User: The target is a polyketide cyclase/dehydrase from Gammaproteobacteria, possibly one domain of it: MSQHHIRITQDSARPVGELFAALADHNKLNKVFLIPVRRIRDGQPDVNGAGSVRRMGPPPLGIEETVTAAQADEFIEYRITRNGGPVRNHKGRLDFAATERGSQVTWTIDFEAPLAPIGRALELGLSQALKMGLKRIA

The starting binder is a nanobody: QVQLVESGGGLVQAGGSLRLSCAASGFLSGIILMAWFRRAPGKEREFVAAIIIFNDETFYTDSVKGRFTISRDHAKNTVSLQMNSLRPEDTAVYYCATTLPFNQNDYWGQGTRVTVSA

Computed backbone of the complex, before any changes:
Amino acid sequence: MSQHHIRITQDSARPVGELFAALADHNKLNKVFLIPVRRIRDGQPDVNGAGSVRRMGPPPLGIEETVTAAQADEFIEYRITRNGGPVRNHKGRLDFAATERGSQVTWTIDFEAPLAPIGRALELGLSQALKMGLKRIA
Amino acid sequence: QVQLVESGGGLVQAGGSLRLSCAASGFLSGIILMAWFRRAPGKEREFVAAIIIFNDETFYTDSVKGRFTISRDHAKNTVSLQMNSLRPEDTAVYYCATTLPFNQNDYWGQGTRVTVSA
């Protein structure tokens, strides 16, 4: 198993609350990834917060990701909980900060892959998708 | 649907060289990796070499480093494996494969046989 790490930082002129809301809503993440993304289970007390689940990609082969912890305007943590394919020990985290000109988000993802080239290709493809998607919504 | 066609296999003496080619056709959008795997008689399929579509970064299993070179022709959507200093233990059916993100089904060619005689 090879280890892979993604870290993308994006500045935004939007206030931190706006940026957080845009990235916390599962049903709006298609604007970041340009694939179908839907909330399939509500969190408690926030429908998009801890315990919530999203499906990424077309059914029935979509990846399911569960929000494991969230704090408004501060962070979101999540992990793949179903249909991750070859990926293991996946963990995702978004960290938000207010800045003088607006806000900033840092998106980190860690995962393991069965072969280094597979992991590297996923790392590069996902990093590019995140860079483009965050720039689009920022 | 992706179609992969391998060519270039054959019989060669130890120390010799062969060049394998893989032509990819069909719906190629979203491919992130092209790779060579091999299956030797009585063994499981094993990774040989890969090239990442995004930036042409290459990977090799340890037993072929320095002897095999993977490359691709961007215009023709072909991937080649130059195999030098061949050894009898390189004898296998060689398969071209692709990987798509979020897809559990990899695409594989039919394979091309390489036999390296002592």

Where is the site?

Model: It covers a helical stretch of the target from Ala116 to Gln128, the preceding Leu115, a loop from Asn83 to Val87, and strand residues Ile63 and Ile80. Numbering is sequential along each chain, with no antibody scheme. All structures and outcomes here are computed, and none has been tested experimentally.

User: The first step is p.Asn103Arg + p.Gln104Asn, in the binder's CDR3 loop. Asn103 has no stable contact, while Gln104 grazes target Asn83, Gly84 and Gly85. How would this variant fare?

Model: Likely better than the start, so it becomes the running best. Arg103 brushes target Pro86, and Asn104 brushes Gly85 and Pro86. Such light contacts hardly explain the gain, and neither mutation can be credited alone.

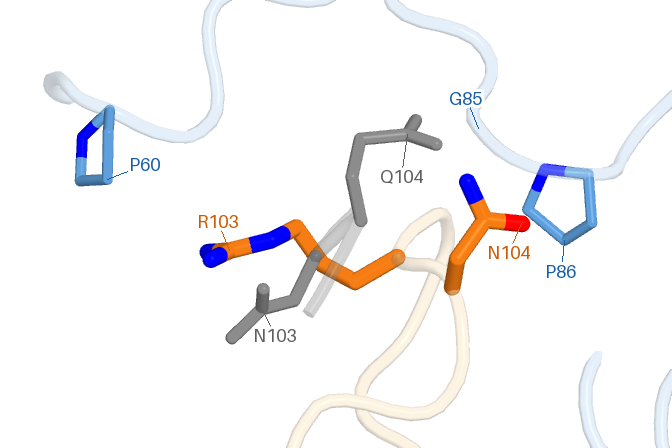
The p.Asn103Arg + p.Gln104Asn pair, with old side chains gray, new ones orange, and target Pro60, Gly85 and Pro86 blue. Here and below, any dashes link polar atoms that lie close in one sampled model; the text counts only contacts that most of the models share.

User: Phe54 in CDR2 rests against target Leu124 and Gln128. Would p.Phe54Leu improve on the running best?

Model: Yes, an improvement is predicted, and it carries forward. Leu54 rests against target Leu124, where a smaller aliphatic side chain may fit more easily than a ring.

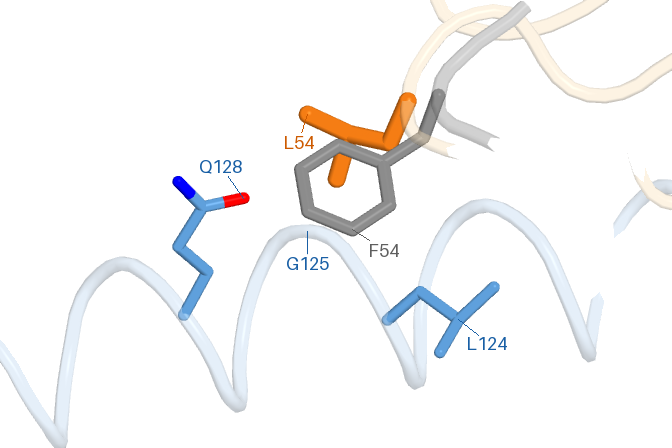
The p.Phe54Leu mutation beside target Leu124, Gly125 and Gln128.

User: Ala50 in CDR2 meets target Pro117, and Phe102 in CDR3 nestles among target Ile63, Ile80, Gly84, Val87, Leu122 and Leu126. Does p.Ala50Val + p.Phe102Trp strengthen binding?

Model: No, predicted binding is far weaker, and the running best stands. The variant cannot be placed reliably on the target. Both side chains grow, so crowding is plausible at either position.

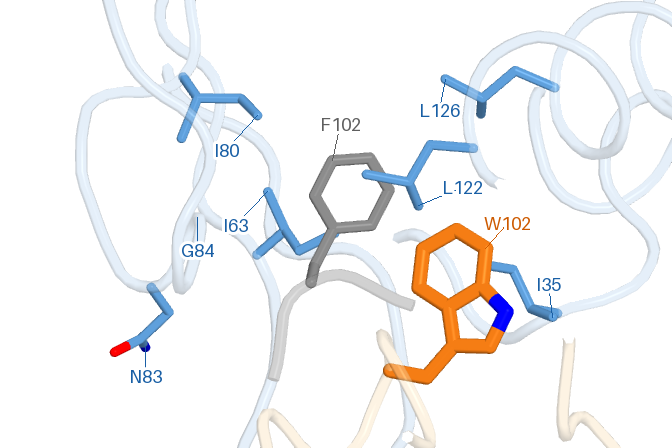
The p.Phe102Trp mutation overlaid on the earlier pose, among target residues including Ile63, Ile80, Leu122 and Leu126.

User: Glu57 in CDR2 lies against target Arg120 and forms a salt bridge with it. Should I expect p.Glu57Gln to boost binding?

Model: No, expect a steep decline, so Glu57 stays. No dependable binding arrangement emerges. Glutamine is about the same size but neutral, which suggests that the negative charge matters.

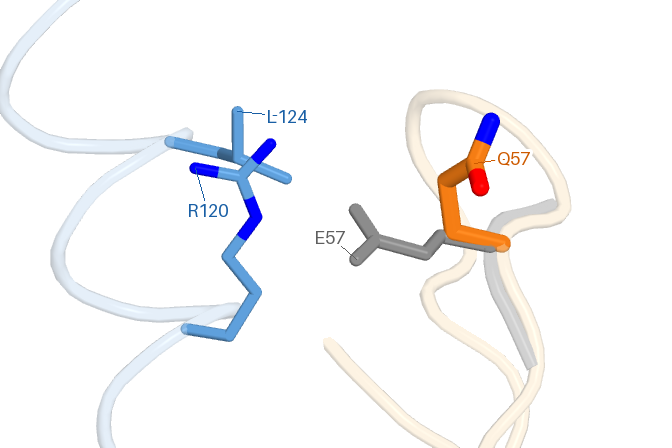
The p.Glu57Gln mutation overlaid on the earlier pose, with target Arg120 and Leu124.

User: Leu33 in CDR1 contacts target Pro117 and Ile118. How does p.Leu33Ala alter the interaction?

Model: The modelled interaction is diminished, and the mutation is dropped. Ala33 only skims target Ala121, and its methyl group is probably too short to cover this hydrophobic patch.

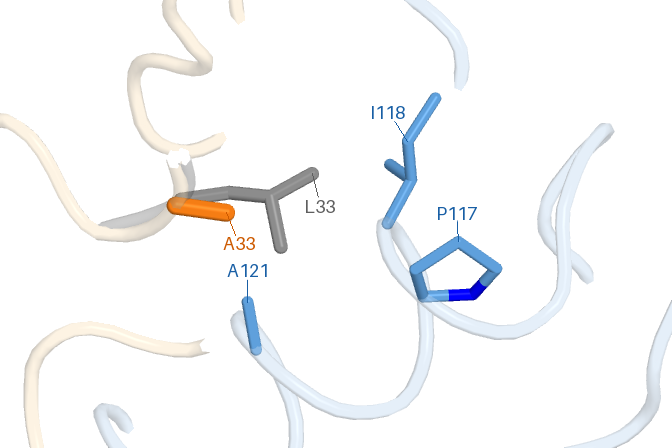
The p.Leu33Ala mutation with target Pro117, Ile118 and Ala121.

User: Asn104 in CDR3 sits against target Gly85. How would a binder carrying p.Asn104Leu compare?

Model: Likely on par with the running best, which keeps Asn104. Leucine leans on target Pro86 instead, apparently trading one small loop contact for another.

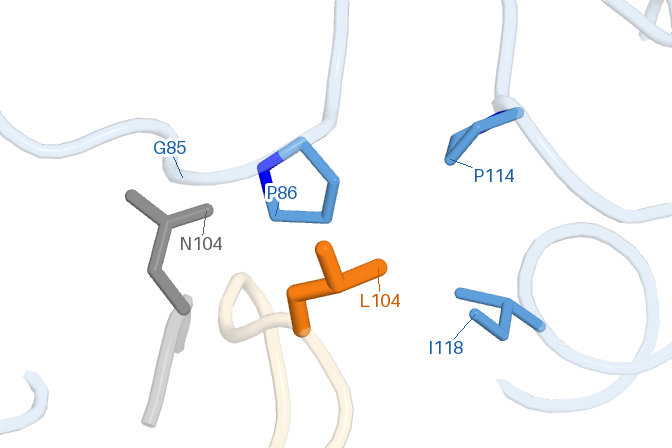
The p.Asn104Leu mutation near target Gly85, Pro86, Pro114 and Ile118.

User: In CDR3, Phe102 fills the target pocket around Ile63, and Arg103 here touches target Leu61. Would switching to p.Phe102Leu + p.Arg103Tyr help?

Model: No, a setback is predicted, and neither is kept. Tyr103 still meets target Leu61, but Leu102 only just reaches Ile63. An underfilled pocket is a likely cause, although this step does not separate the mutations.

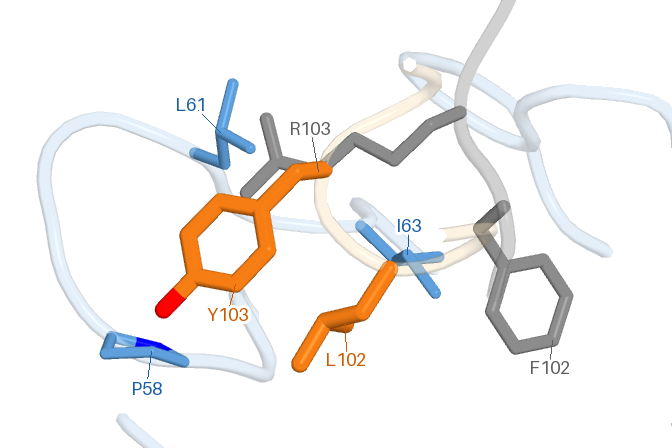
The p.Phe102Leu + p.Arg103Tyr pair with target Pro58, Leu61 and Ile63.

User: Asn105 in CDR3 makes no lasting contact with the target. Does p.Asn105Phe bring stronger binding?

Model: Yes, stronger binding is predicted, making this the running best. Phe105 settles against target Ile118. The binder gives up the contacts of Leu33 with target Ile118 and of framework Phe37 with target Leu115, but the ring presumably buries enough nonpolar surface to outweigh them.

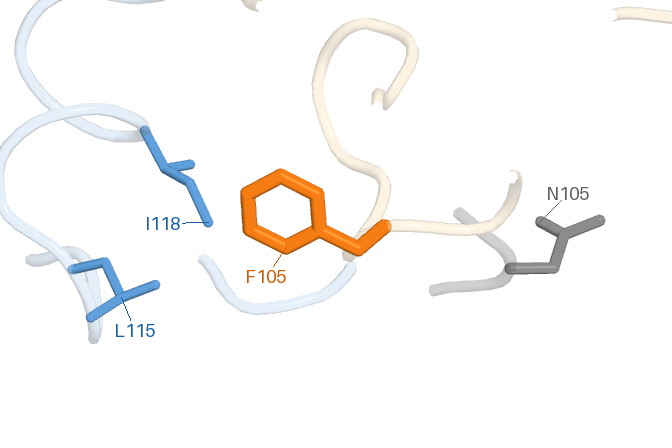
The p.Asn105Phe mutation beside target Leu115 and Ile118.

User: Phe59 in CDR2 covers target Ala116, Pro117 and Arg120. Should I expect a boost from p.Phe59Val?

Model: No, expect a decline, so Phe59 remains. Val59 touches target Pro117, Arg120 and Ala121, and the binder shifts. Its Ile32 moves from target Ala121 and Leu122 to Gly125, its Leu33 moves from Pro117 to Ala121, and its Ser29 gains a hydrogen bond to the backbone of target Leu34. The broad ring may help hold the binder in register along the helix.

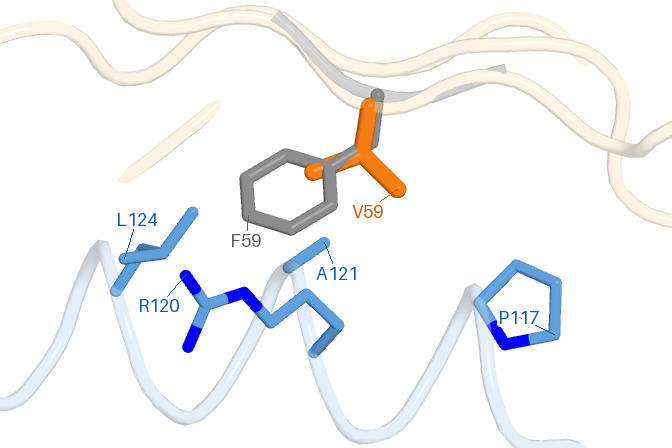
The p.Phe59Val mutation with target Pro117, Arg120, Ala121 and Leu124.

User: Back at binder Phe102, in its largely hydrophobic pocket, what does p.Phe102Val do to the interaction?

Model: The computed interaction weakens, and the running best is unchanged. Of the target's pocket residues, Val102 retains only Ile63, although binder Leu33 regains target Ile118. Valine seems too short to span the pocket.

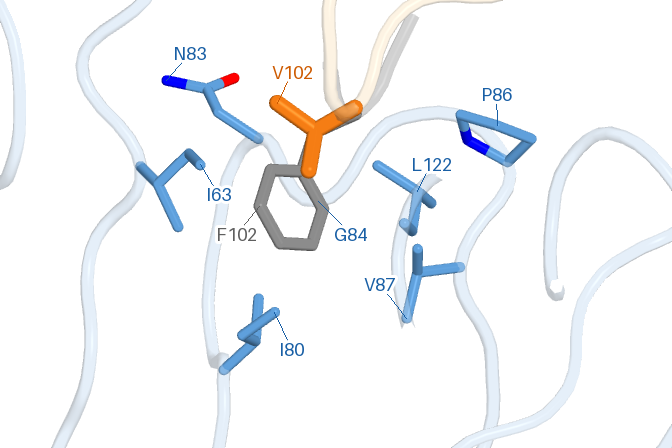
The p.Phe102Val mutation among target residues including Ile63, Ile80, Val87 and Leu122.

User: Leu100 in CDR3 has no consistent target partner. How would p.Leu100Asn fare?

Model: Likely worse than the running best, so it is set aside. Asn100 finds no partner either, but binder Phe102 loses target Gly84. Leucine may support the shape of CDR3, an indirect role that these contacts cannot establish.

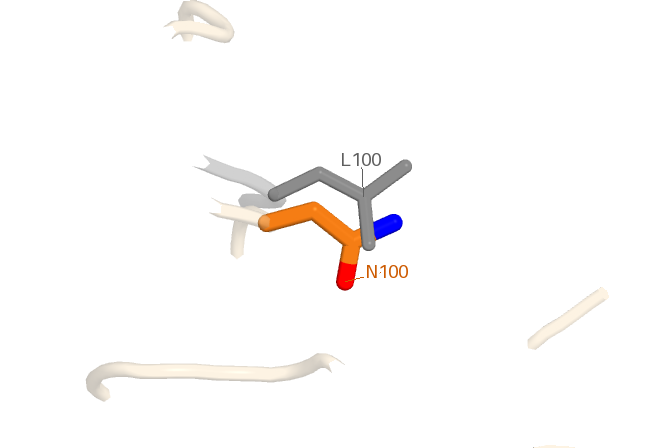
The p.Leu100Asn mutation, with no target residue close enough to draw.

User: Ile52 in CDR2 lies against target Arg120, Ala121 and Leu124. Would p.Ile52Val be an improvement?

Model: No, a large setback is predicted, and Ile52 stays. Val52 keeps target Ala121 and Leu124 but exchanges Arg120 for Gly125. Binder Leu33 gains target Ala121, while binder Phe102 loses Gly84. Isoleucine's one extra carbon may be needed for a snug fit against the salt-bridging arginine.

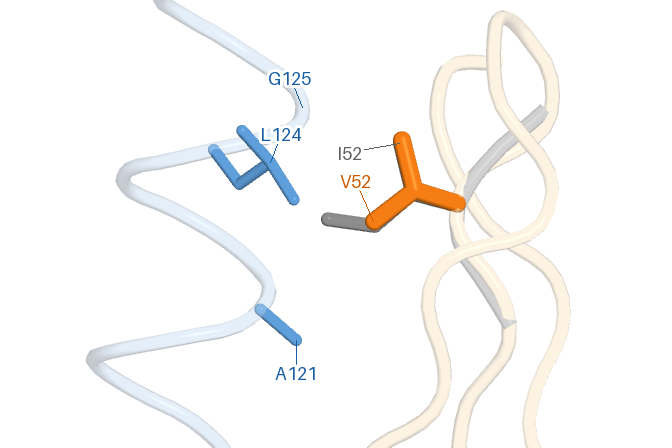
The p.Ile52Val mutation beside target Ala121, Leu124 and Gly125.

User: Binder Phe59 covers target Ala116, Pro117 and Arg120, while binder Phe102 occupies the pocket. Does p.Phe59Met + p.Phe102Leu tighten binding?

Model: No, predicted binding weakens, so both rings stay. Met59 keeps the same partners, whereas Leu102 holds only target Ile63 and Leu122. That points toward poorer pocket filling, though methionine could also contribute.

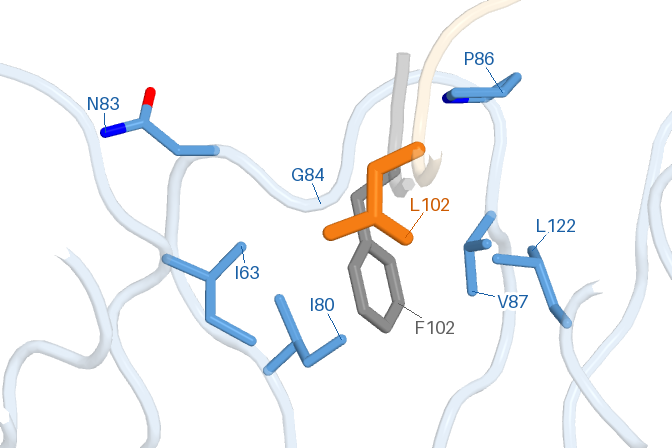
The p.Phe102Leu mutation among target residues including Ile63, Ile80, Val87 and Leu122.

User: In CDR3, Leu100 lacks a regular contact and Pro101 grazes target Leu122. Should I expect p.Leu100Asp + p.Pro101Phe to boost binding?

Model: No, expect a sharp decline, and the pair is dropped. Asp100 makes no stable contact. Phe101 meets target Leu122 and Leu126, and binder Leu33 regains Ile118, but binder Phe102 loses target Ile80, Gly84 and Val87. The added charge, the added bulk or the loss of rigid proline could each disturb the loop.

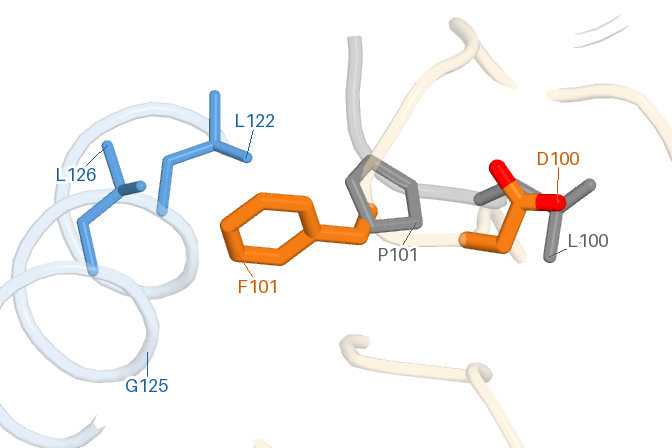
The p.Leu100Asp + p.Pro101Phe pair with target Leu122, Gly125 and Leu126.

User: In the running best, Arg103 of CDR3 lightly touches target Pro86. How does p.Arg103Ile alter the interaction?

Model: It is predicted to diminish, so Arg103 stays. Ile103 contacts target Leu61, and binder Leu33 and Phe37 regain target Ile118 and Leu115, respectively. These added contacts do not explain the decline.

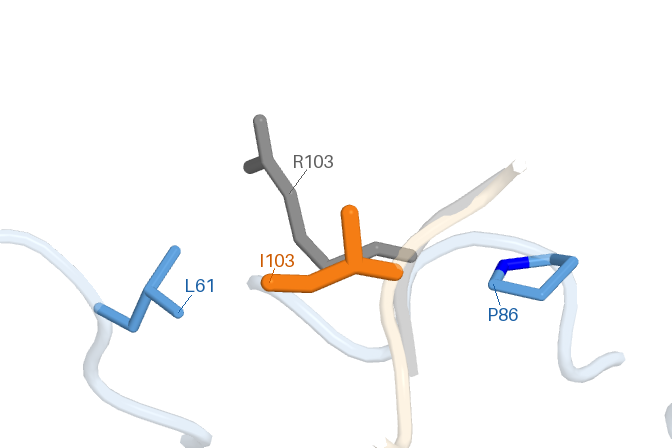
The p.Arg103Ile mutation near target Leu61 and Pro86.

User: Which design ranks best overall?

Model: The one carrying p.Phe54Leu + p.Asn103Arg + p.Gln104Asn + p.Asn105Phe, which has a confidently modelled interface and is predicted to bind far better than the start: QVQLVESGGGLVQAGGSLRLSCAASGFLSGIILMAWFRRAPGKEREFVAAIIILNDETFYTDSVKGRFTISRDHAKNTVSLQMNSLRPEDTAVYYCATTLPFRNFDYWGQGTRVTVSA

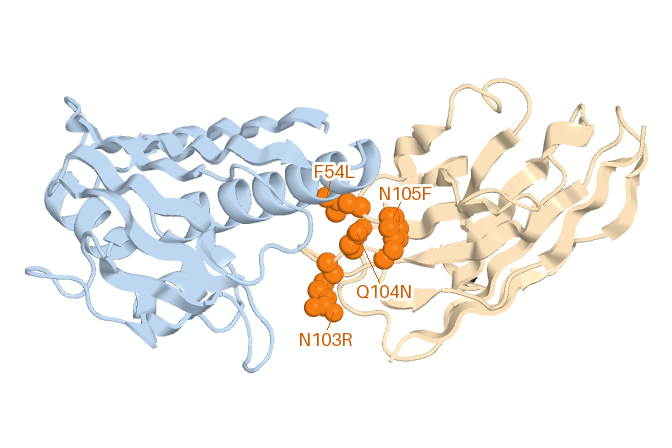
The final complex, with the target pale blue, the binder pale orange, and side chains that differ from the start as orange spheres.

User: What does this target want from a binder?

Model: The predictions favor closely fitted hydrophobic side chains plus a negative charge, binder Glu57, facing target Arg120. Along the target helix, they favor the binder's aliphatic Leu33, Ile52 and Leu54 and aromatic Phe59 and Phe105. Binder Ile32, Phe47 and Ala50 also line this surface, though none is varied alone.

In CDR3, they favor phenylalanine at 102 to fill the pocket, leucine over asparagine at 100, and arginine over isoleucine at 103, while 104 accepts asparagine or leucine. They argue against neutralizing 57, shrinking 33, 52, 59 or 102, enlarging 50 and 102 together, or pairing aspartate at 100 with phenylalanine at 101.